Side-chain swaps in a nanobody against a NIPSNAP domain protein

The target was a NIPSNAP domain-containing protein from Roseobacteraceae, and the site was a surface where a helical stretch lies beside a beta strand. The binder was a 119-residue nanobody. Every structure here was predicted, and each binding verdict came from scoring those modelled interfaces, not from measurement.

Target sequence: MITCFLKYEIDPAKVADFEIYAKAWIHNINCMGGTHHGYWLPSEGPSDLAWCAFSFPSLADYETYRVEMETDPGCIAAYDHSERTKCIRRWDRHFTRPVLTGESPADLGLM

Starting nanobody: QVQLQESGGGLVQAGGSLRLSCAASGSTISGYTMGWYRQAPGKLRELVAAIGSLGRTNYADSVKGRFTISRDNAKNTVYLQMNSLKAEDTAVYYCNAIRVSSTRYYSYWGQGTQVTVSS

Folding the sequences together gives this model.
Amino acid sequence: MITCFLKYEIDPAKVADFEIYAKAWIHNINCMGGTHHGYWLPSEGPSDLAWCAFSFPSLADYETYRVEMETDPGCIAAYDHSERTKCIRRWDRHFTRPVLTGESPADLGLM
Amino acid sequence: QVQLQESGGGLVQAGGSLRLSCAASGSTISGYTMGWYRQAPGKLRELVAAIGSLGRTNYADSVKGRFTISRDNAKNTVYLQMNSLKAEDTAVYYCNAIRVSSTRYYSYWGQGTQVTVSS
């Protein structure tokens, strides 16, 4: 399993437009073989940073998604919305190996 | 920058055919998803067809089976073959090039070419 983290630099005057974009991508990823973990929008702290994360079972599944999204009408519509509104200045993608379950220190052999 | 120029529009009778061309300059289209959109007066612009960087295609339901998008990366050109034209296909047709990079979205539009289908 791989998890992609995105850091978004957004226009703080256009957070509402970015939220529309975020909702669309939660749906799109969930429909296209991924698992979306959600978006985190500015609250306290920097007004121009947002974050999201999603997972795919493998890099191969992610590459399949990348090819399909290029011509998917819902994905194109979401990107077109961001282009029309200029709500996103840039993003950075980071692929990671997730650790999503915890264990007691005793079960981990630390005690 | 990518600059796009559409051609091949015109007046055609219902049931007829037209082939639209979109010539790109300033950069190669090989890494871009290319698309055709149309907009009739008083209506929203709609996606008609898209072709990905690896040749995968997608079509609006209203044109499926009648329209074919293709690309020739060596000529830096994308085409829309429109067969069995109907009056409701009358619109300005726009070529679009998009690329989703690791850091941002790039989108470039042509100026449009008019297609008029007489009944």
């Amino acid at each position: 399993m791989i998890t992609c983290f995105l850091k978004y630099e957004i226009d703080p005057a256009k957070v509402a437009d970015f939220e529309i974009y975020a909702k669309a991508w939660i749906h799109n990823i969930n429909c296209m073989g991924g698992t979306h973990h959600g978006y985190w929008l500015p609250s306290e702290g920097p007004s121009d940073l947002a974050w999201c994360a999603f997972s795919f079972p493998s890099l191969a599944d992610y590459e399949t998604y990348r090819v399909e999204m290029e011509t998917d009408p819902g994905c194109i519509a979401a990107y077109d919305h961001s282009e029309r509104t200029k709500c996103i200045r840039r993003w950075d993608r980071h692929f990671t190996r997730p650790v999503l379950t915890g264990e007691s220190p005793a079960d981990l052999g630390l005690m | 920058q990518v600059q796009l120029q559409e051609s091949g529009g015109g007046l055609v009778q219902a049931g007829g055919s037209l082939r639209l061309s979109c010539a790109a300059s300033g950069s190669t289209i090989s890494g871009y998803t290319m698309g055709w959109y149309r907009q009739a007066p008083g209506k929203l612009r709609e996606l008609v067809a898209a072709i990905g960087s690896l040749g995968r295609t997608n079509y609006a339901d209203s044109v499926k089976g009648r329209f074919t998008i293709s690309r020739d990366n060596a000529k830096n050109t994308v085409y829309l073959q429109m067969n069995s034209l109907k009056a409701e296909d009358t619109a300005v047709y726009y070529c679009n090039a998009i690329r989703v990079s690791s850091t941002r979205y790039y989108s470039y539009w042509g100026q449009g070419t008019q297609v008029t289908v007489s009944s």

Numbering runs sequentially along each chain rather than following an antibody scheme. Each step made one swap in the running best, initially the starting nanobody.

1. Alanine 50 to proline. Ala50, in CDR2, rested against the target's Thr71. The swap was worth a look, because it improved predicted binding. Pro50 touched both Thr71 and Ile76 of the target. Nearby, the binder's Leu47 reached Ile76, and its Asn58 traded contact with Pro73 for a hydrogen bond to the Thr71 backbone. The compact nonpolar ring probably filled this spot more snugly, and it was carried forward.

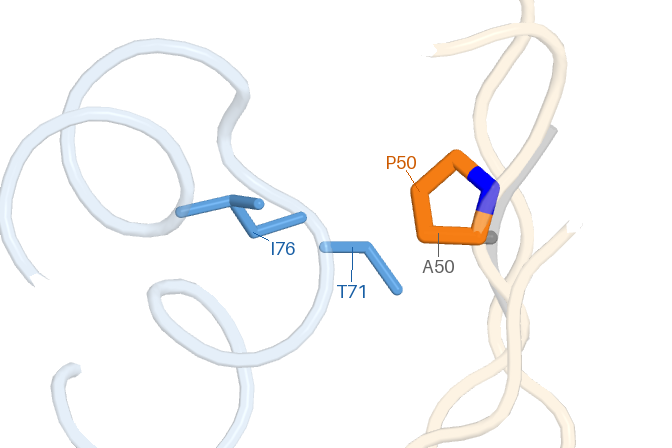
Alanine 50 to proline beside Thr71 and Ile76, with the old side chain gray, the new one orange and target residues blue. Dashes in these pictures mark polar contacts in a single prediction; some don't hold up in repeat predictions, and the text doesn't count them.

2. Serine 53 to histidine. Ser53, in CDR2, hydrogen-bonded to the target's Glu70 through both backbone and side chain. Set against the running best, the variant was an equivalent binder in the model. His53 preserved both bonds and leaned on Glu70 as well, apparently to little effect. Serine stayed.

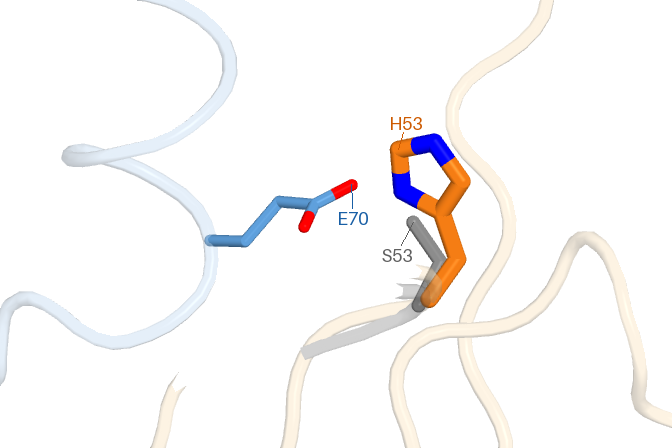
Serine 53 to histidine, with the target's Glu70.

3. Serine 102 to alanine. Ser102, in CDR3, used its backbone to hydrogen-bond to the target's Trp91. The variant was predicted to perform on par with the running best. Ala102 made the same bond, suggesting the hydroxyl was dispensable. The swap was not kept.

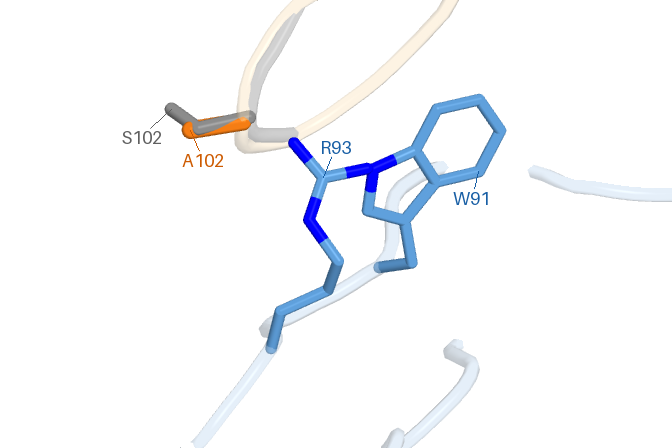
Serine 102 to alanine, with the target's Trp91 and Arg93.

4. Tyrosine 105 to lysine. Tyr105, in CDR3, lay against the target's Tyr79, Glu83 and Trp91 and hydrogen-bonded to Asp80. The variant was expected to bind far less tightly than the running best. No reliable binding mode emerged. Despite the acids nearby, a flexible, charged side chain may have been a poor cover for the two aromatic rings. Tyrosine was retained.

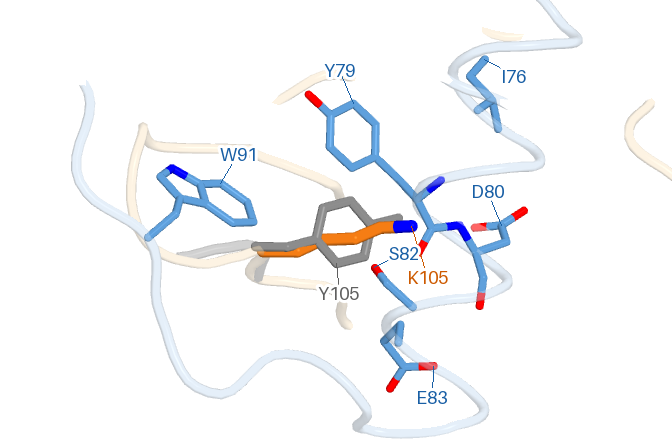
Tyrosine 105 to lysine, overlaid on the earlier pose near the target's Tyr79, Asp80, Glu83 and Trp91.

5. Proline 50 to arginine. Pro50 sat against the target's Thr71 and Ile76. This one was worth a look, because it severely impaired predicted binding. The model could not place the nanobody with confidence, plausibly because a long, charged side chain did not fit that close, largely nonpolar contact. Proline stayed.

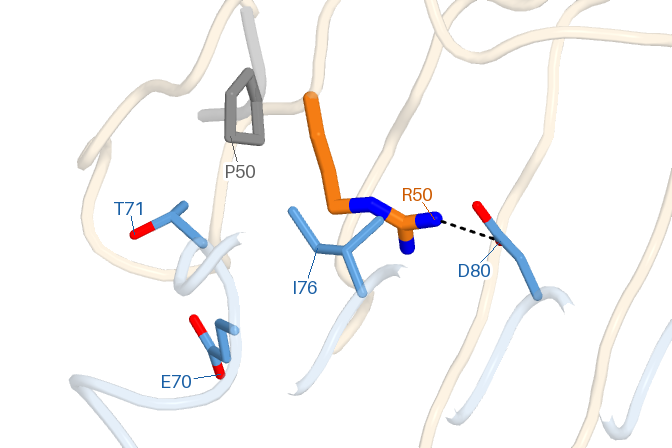
Proline 50 to arginine, with the target's Glu70, Thr71, Ile76 and Asp80.

6. Serine 107 to methionine. Ser107, in CDR3, touched the target's Glu83. Compared with the running best, the variant was an equally strong predicted binder. Met107 also reached Tyr79, and the binder's Tyr37, Leu54 and Ile98 picked up contacts with Asp80, Val67 and Tyr79 respectively. However, Tyr105 lost its hydrogen bond to Asp80, so gains and losses may have cancelled. The swap was dropped.

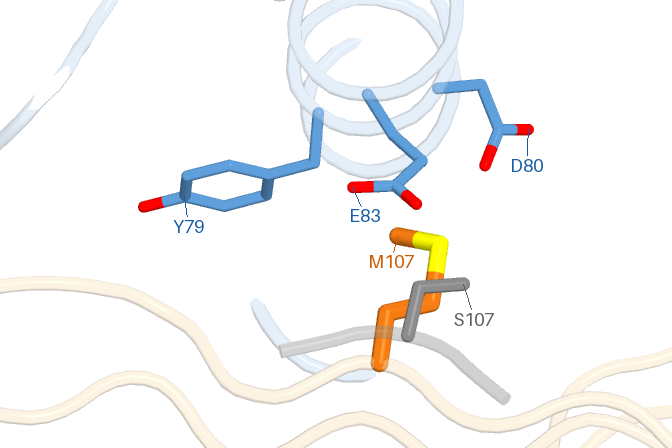
Serine 107 to methionine, with the target's Tyr79, Asp80 and Glu83.

7. Glycine 52 to isoleucine. Gly52, in CDR2, only grazed the target's Glu70 and Thr71. In the prediction, the variant performed far worse than the running best. It had no trustworthy docked arrangement. A glycine with little contact can mark a place with no room for a side chain, or a backbone shape other residues resist, and either could have applied. Glycine stayed.

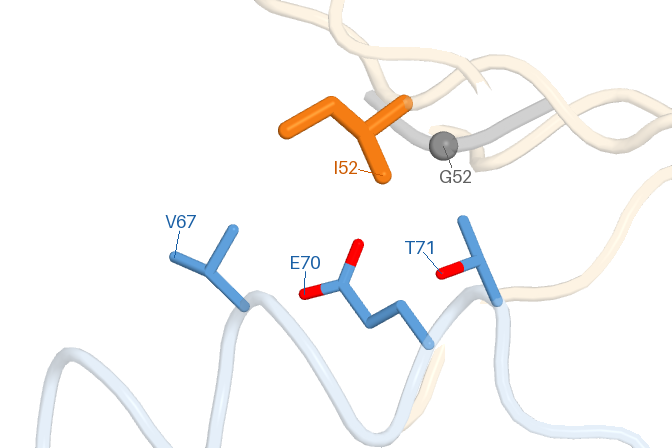
Glycine 52 to isoleucine, with the target's Val67, Glu70 and Thr71.

8. Proline 50 to glutamate. The proline again started in contact with the target's Thr71 and Ile76. The variant was computed to bind much less tightly than the running best, and it was discarded. Its placement was uncertain. With both charges faring badly, the position seemed to need something small and nonpolar.

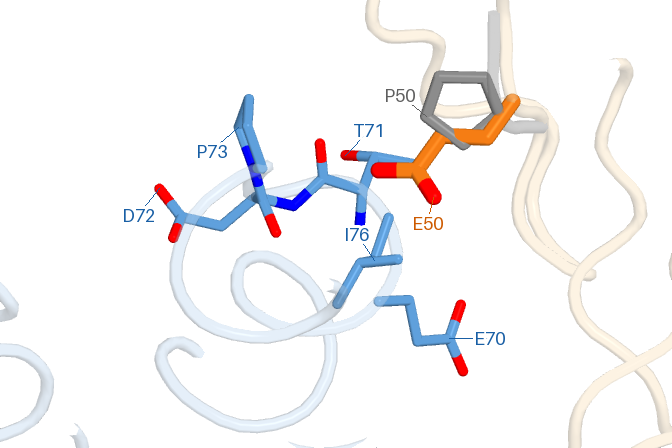
Proline 50 to glutamate, overlaid on the earlier pose near the target's Thr71, Asp72 and Ile76.

9. Tyrosine 105 to leucine. Tyr105 covered the target's Tyr79, Glu83 and Trp91 and bonded to Asp80. The swap was worth a look, because it improved modelled binding. Leu105 kept only the Tyr79 and Glu83 contacts, while the binder's framework Tyr37 settled against Asp80. Evidently neither the ring nor its hydroxyl was required. Leucine may have supplied enough hydrophobic surface while letting its neighbours sit closer. This became the running best.

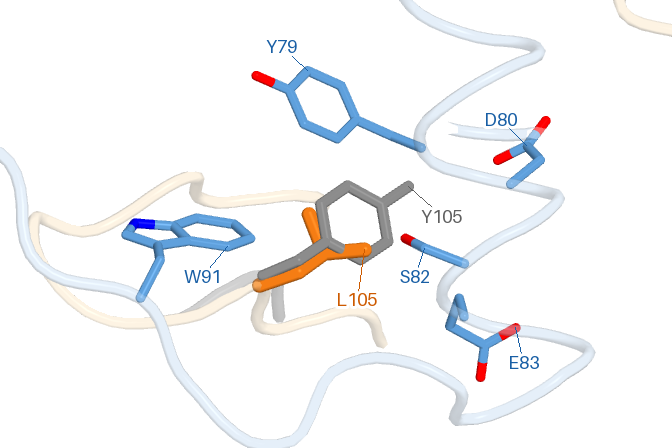
Tyrosine 105 to leucine, with the target's Tyr79, Asp80, Glu83 and Trp91.

10. Isoleucine 98 to lysine. Ile98, at the base of CDR3, just brushed the target's Asp80. Set against the running best, the variant was a stronger predicted binder. Lys98 formed a salt bridge with Asp80. The binder's Ser107 and Trp109 gained hydrogen bonds to Glu83, although Leu105 and Ser107 no longer packed against it, and Ser102 added a backbone-to-backbone bond with the target's Arg93. Giving the acidic side chains polar partners was the likely benefit, and Lys98 was carried forward.

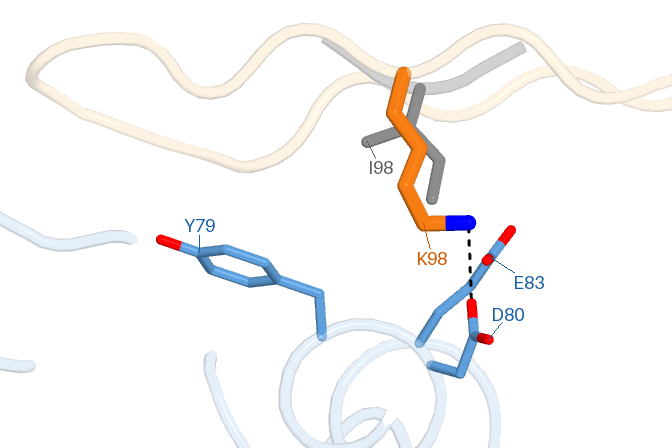
Isoleucine 98 to lysine, with the target's Tyr79, Asp80 and Glu83.

11. Serine 102 to threonine. The Ser102 backbone now bonded to both Trp91 and Arg93 of the target. The variant performed on par with the running best in the model. Thr102 held the Trp91 bond and lost the one to Arg93 at no clear cost. As with alanine, the choice among small side chains seemed unimportant, and serine remained.

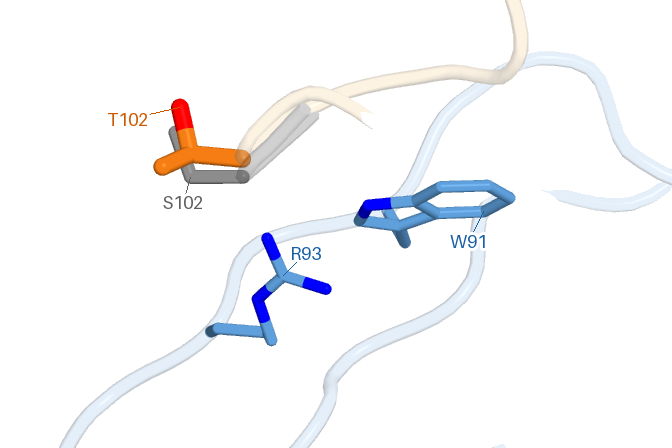
Serine 102 to threonine, with the target's Trp91 and Arg93.

12. Serine 53 to asparagine. Ser53 held the target's Glu70 by backbone and side-chain hydrogen bonds. The variant was predicted to bind far less tightly than the running best. The nanobody docked differently, leaving Asn53 off Glu70 and only skimming Thr71. Size seemed an unlikely cause, since histidine had been tolerated, and the contacts did not explain the shift. Serine stayed.

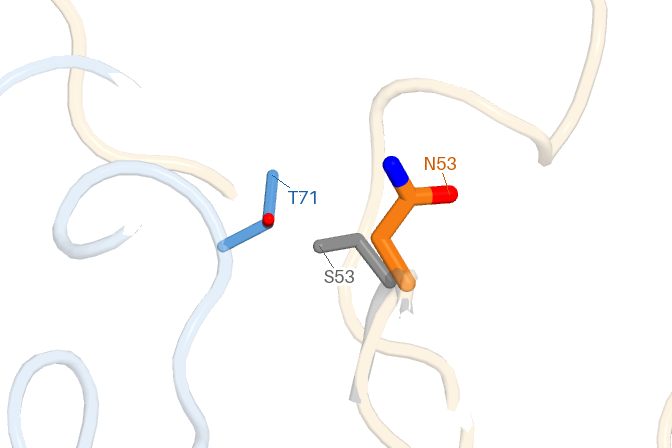
Serine 53 to asparagine near the target's Thr71, with the earlier binder overlaid on the new pose.

13. Serine 53 to arginine. The starting point was the same serine, bonded to the target's Glu70. The swap was worth a look, because it didn't move predicted binding. Arg53 kept the backbone bond, lay along Glu70 and formed a salt bridge with it. That pairing perhaps only replaced what the hydroxyl had provided, so a new salt bridge was no guarantee of a gain. It was not adopted.

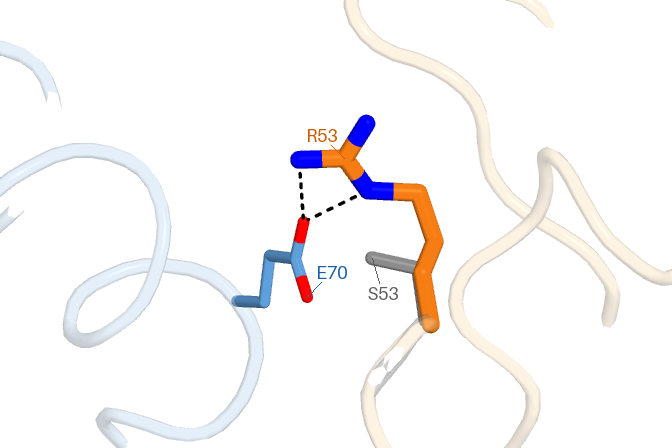
Serine 53 to arginine, with the target's Glu70.

14. Threonine 103 to serine. Thr103, in CDR3, made a backbone-to-backbone hydrogen bond with the target's strand at Trp91. Next to the running best, the variant was a much weaker binder in the model. The binding mode changed, and Ser103 touched Trp91 without that bond. Threonine's branched side chain favors an extended backbone, so it may have held the loop in shape for pairing with the strand. Threonine stayed.

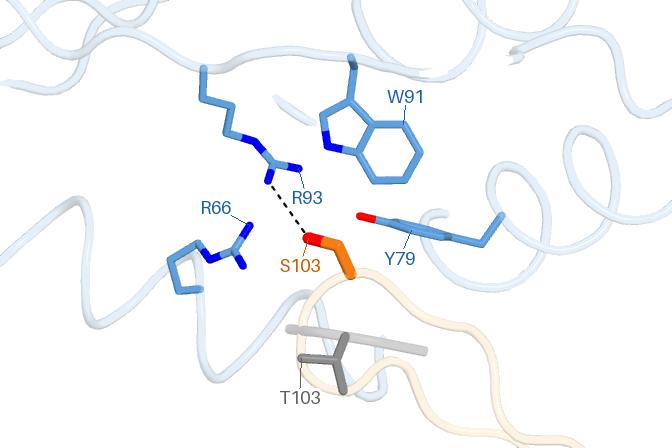
Threonine 103 to serine near the target's Trp91 and Arg93, with the earlier binder overlaid on the new pose.

15. Glycine 52 to glutamine. Gly52 made only glancing contact with the target's Glu70 and Thr71. The variant was predicted to perform far worse than the running best and was set aside. No convincing complex formed. A polar, flexible residue had now fared as badly as a hydrophobic one, pointing to space or backbone geometry rather than polarity.

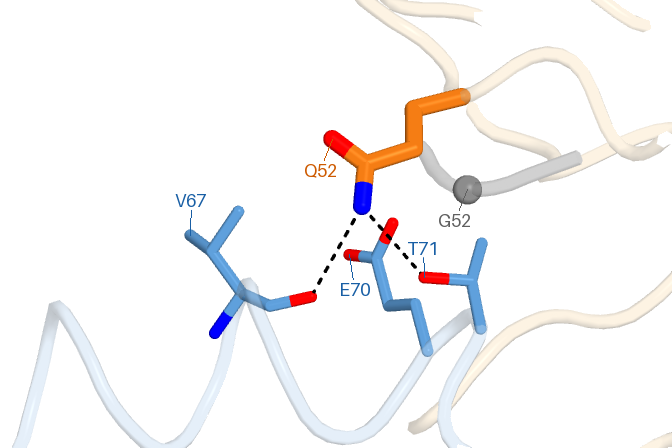
Glycine 52 to glutamine, with the target's Val67, Glu70 and Thr71.

16. Arginine 56 to tyrosine. Arg56, in CDR2, lay against the target's Glu68. The variant was expected to bind much less tightly than the running best. The model found no dependable placement. Although Arg56 had made no salt bridge, its charge may have suited this acidic stretch. One swap could not separate charge from shape. Arginine was retained.

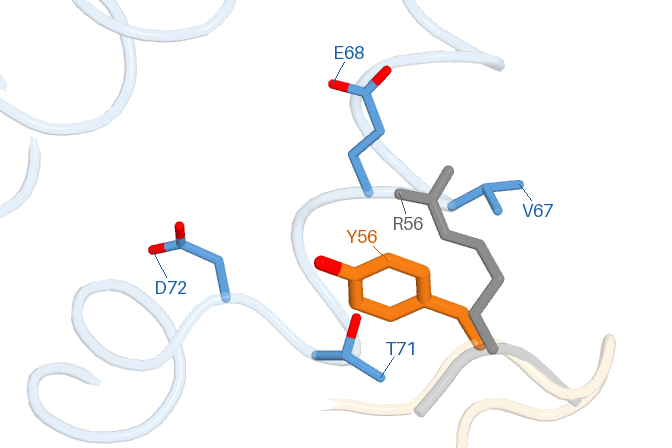
Arginine 56 to tyrosine, overlaid on the earlier pose near the target's Val67, Glu68 and Asp72.

17. Leucine 105 to proline. Leu105 rested on the target's Tyr79. This swap was worth a look, because it impaired predicted binding. Pro105 touched Tyr79 and Trp91, but the binder's Val100 lost its backbone bond to Arg66 and its contact with Met69, and Ser102 lost its bond to Arg93. Proline's constrained backbone probably distorted the loop, costing more than it added locally. Leucine stayed.

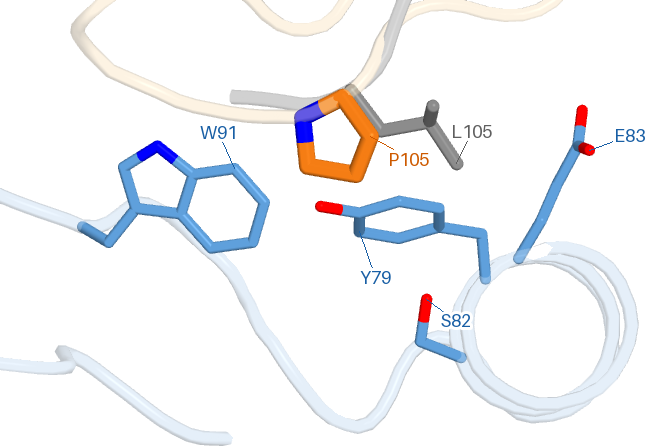
Leucine 105 to proline, with the target's Tyr79, Glu83 and Trp91.

18. Leucine 105 to threonine. Leucine's partner was again the target's Tyr79. Set against the running best, the variant was a far weaker predicted binder and was not kept. Its position on the target was unresolved. Threonine was probably too short and polar for a spot that had done best with leucine and tolerated tyrosine.

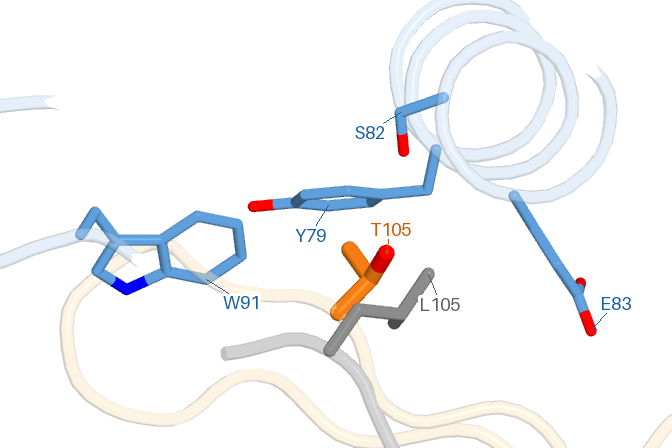
Leucine 105 to threonine, overlaid on the earlier pose near the target's Tyr79, Glu83 and Trp91.

The best design overall came from step 10 and combined alanine 50 to proline, tyrosine 105 to leucine and isoleucine 98 to lysine. It was predicted to bind far better than the starting nanobody, with a confidently modelled interface.

Final nanobody: QVQLQESGGGLVQAGGSLRLSCAASGSTISGYTMGWYRQAPGKLRELVAPIGSLGRTNYADSVKGRFTISRDNAKNTVYLQMNSLKAEDTAVYYCNAKRVSSTRLYSYWGQGTQVTVSS

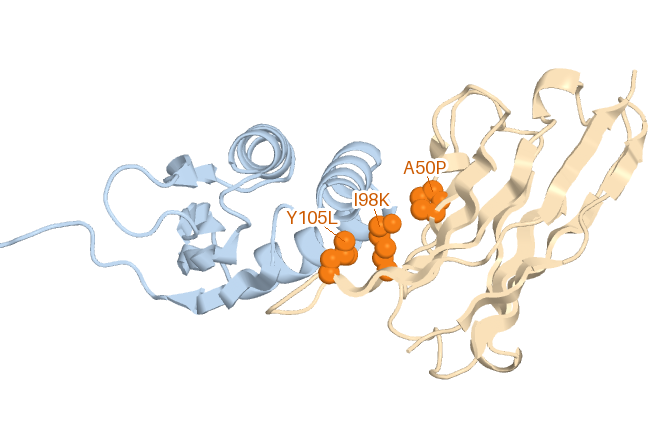
The final complex, with the target pale blue, the binder pale orange and the changed side chains as orange spheres.

On the CDR2 side, the predictions favored a compact nonpolar residue at binder position 50, ideally proline, against the target's Thr71 and Ile76. They also favored glycine at 52 and arginine at 56, beside the target's Glu68. Position 53 worked with serine, histidine or arginine, all of which kept hold of the target's Glu70.

On the CDR3 side, they favored lysine at 98 to pair with the target's Asp80, and a sizeable hydrophobic residue at 105, best of all leucine, over Tyr79. The binder's Val100, never varied, covered the target's Met69, Tyr79 and Trp91. Binder residues 101 to 103 gripped the target's strand at Trp91 and Arg93 through backbone bonds, with threonine preferred at 103 and small residues interchangeable at 102. Position 107 accepted serine or methionine. The predictions argued against charge at 50, bulk at 52, asparagine at 53, tyrosine at 56, serine at 103, and lysine, threonine or proline at 105.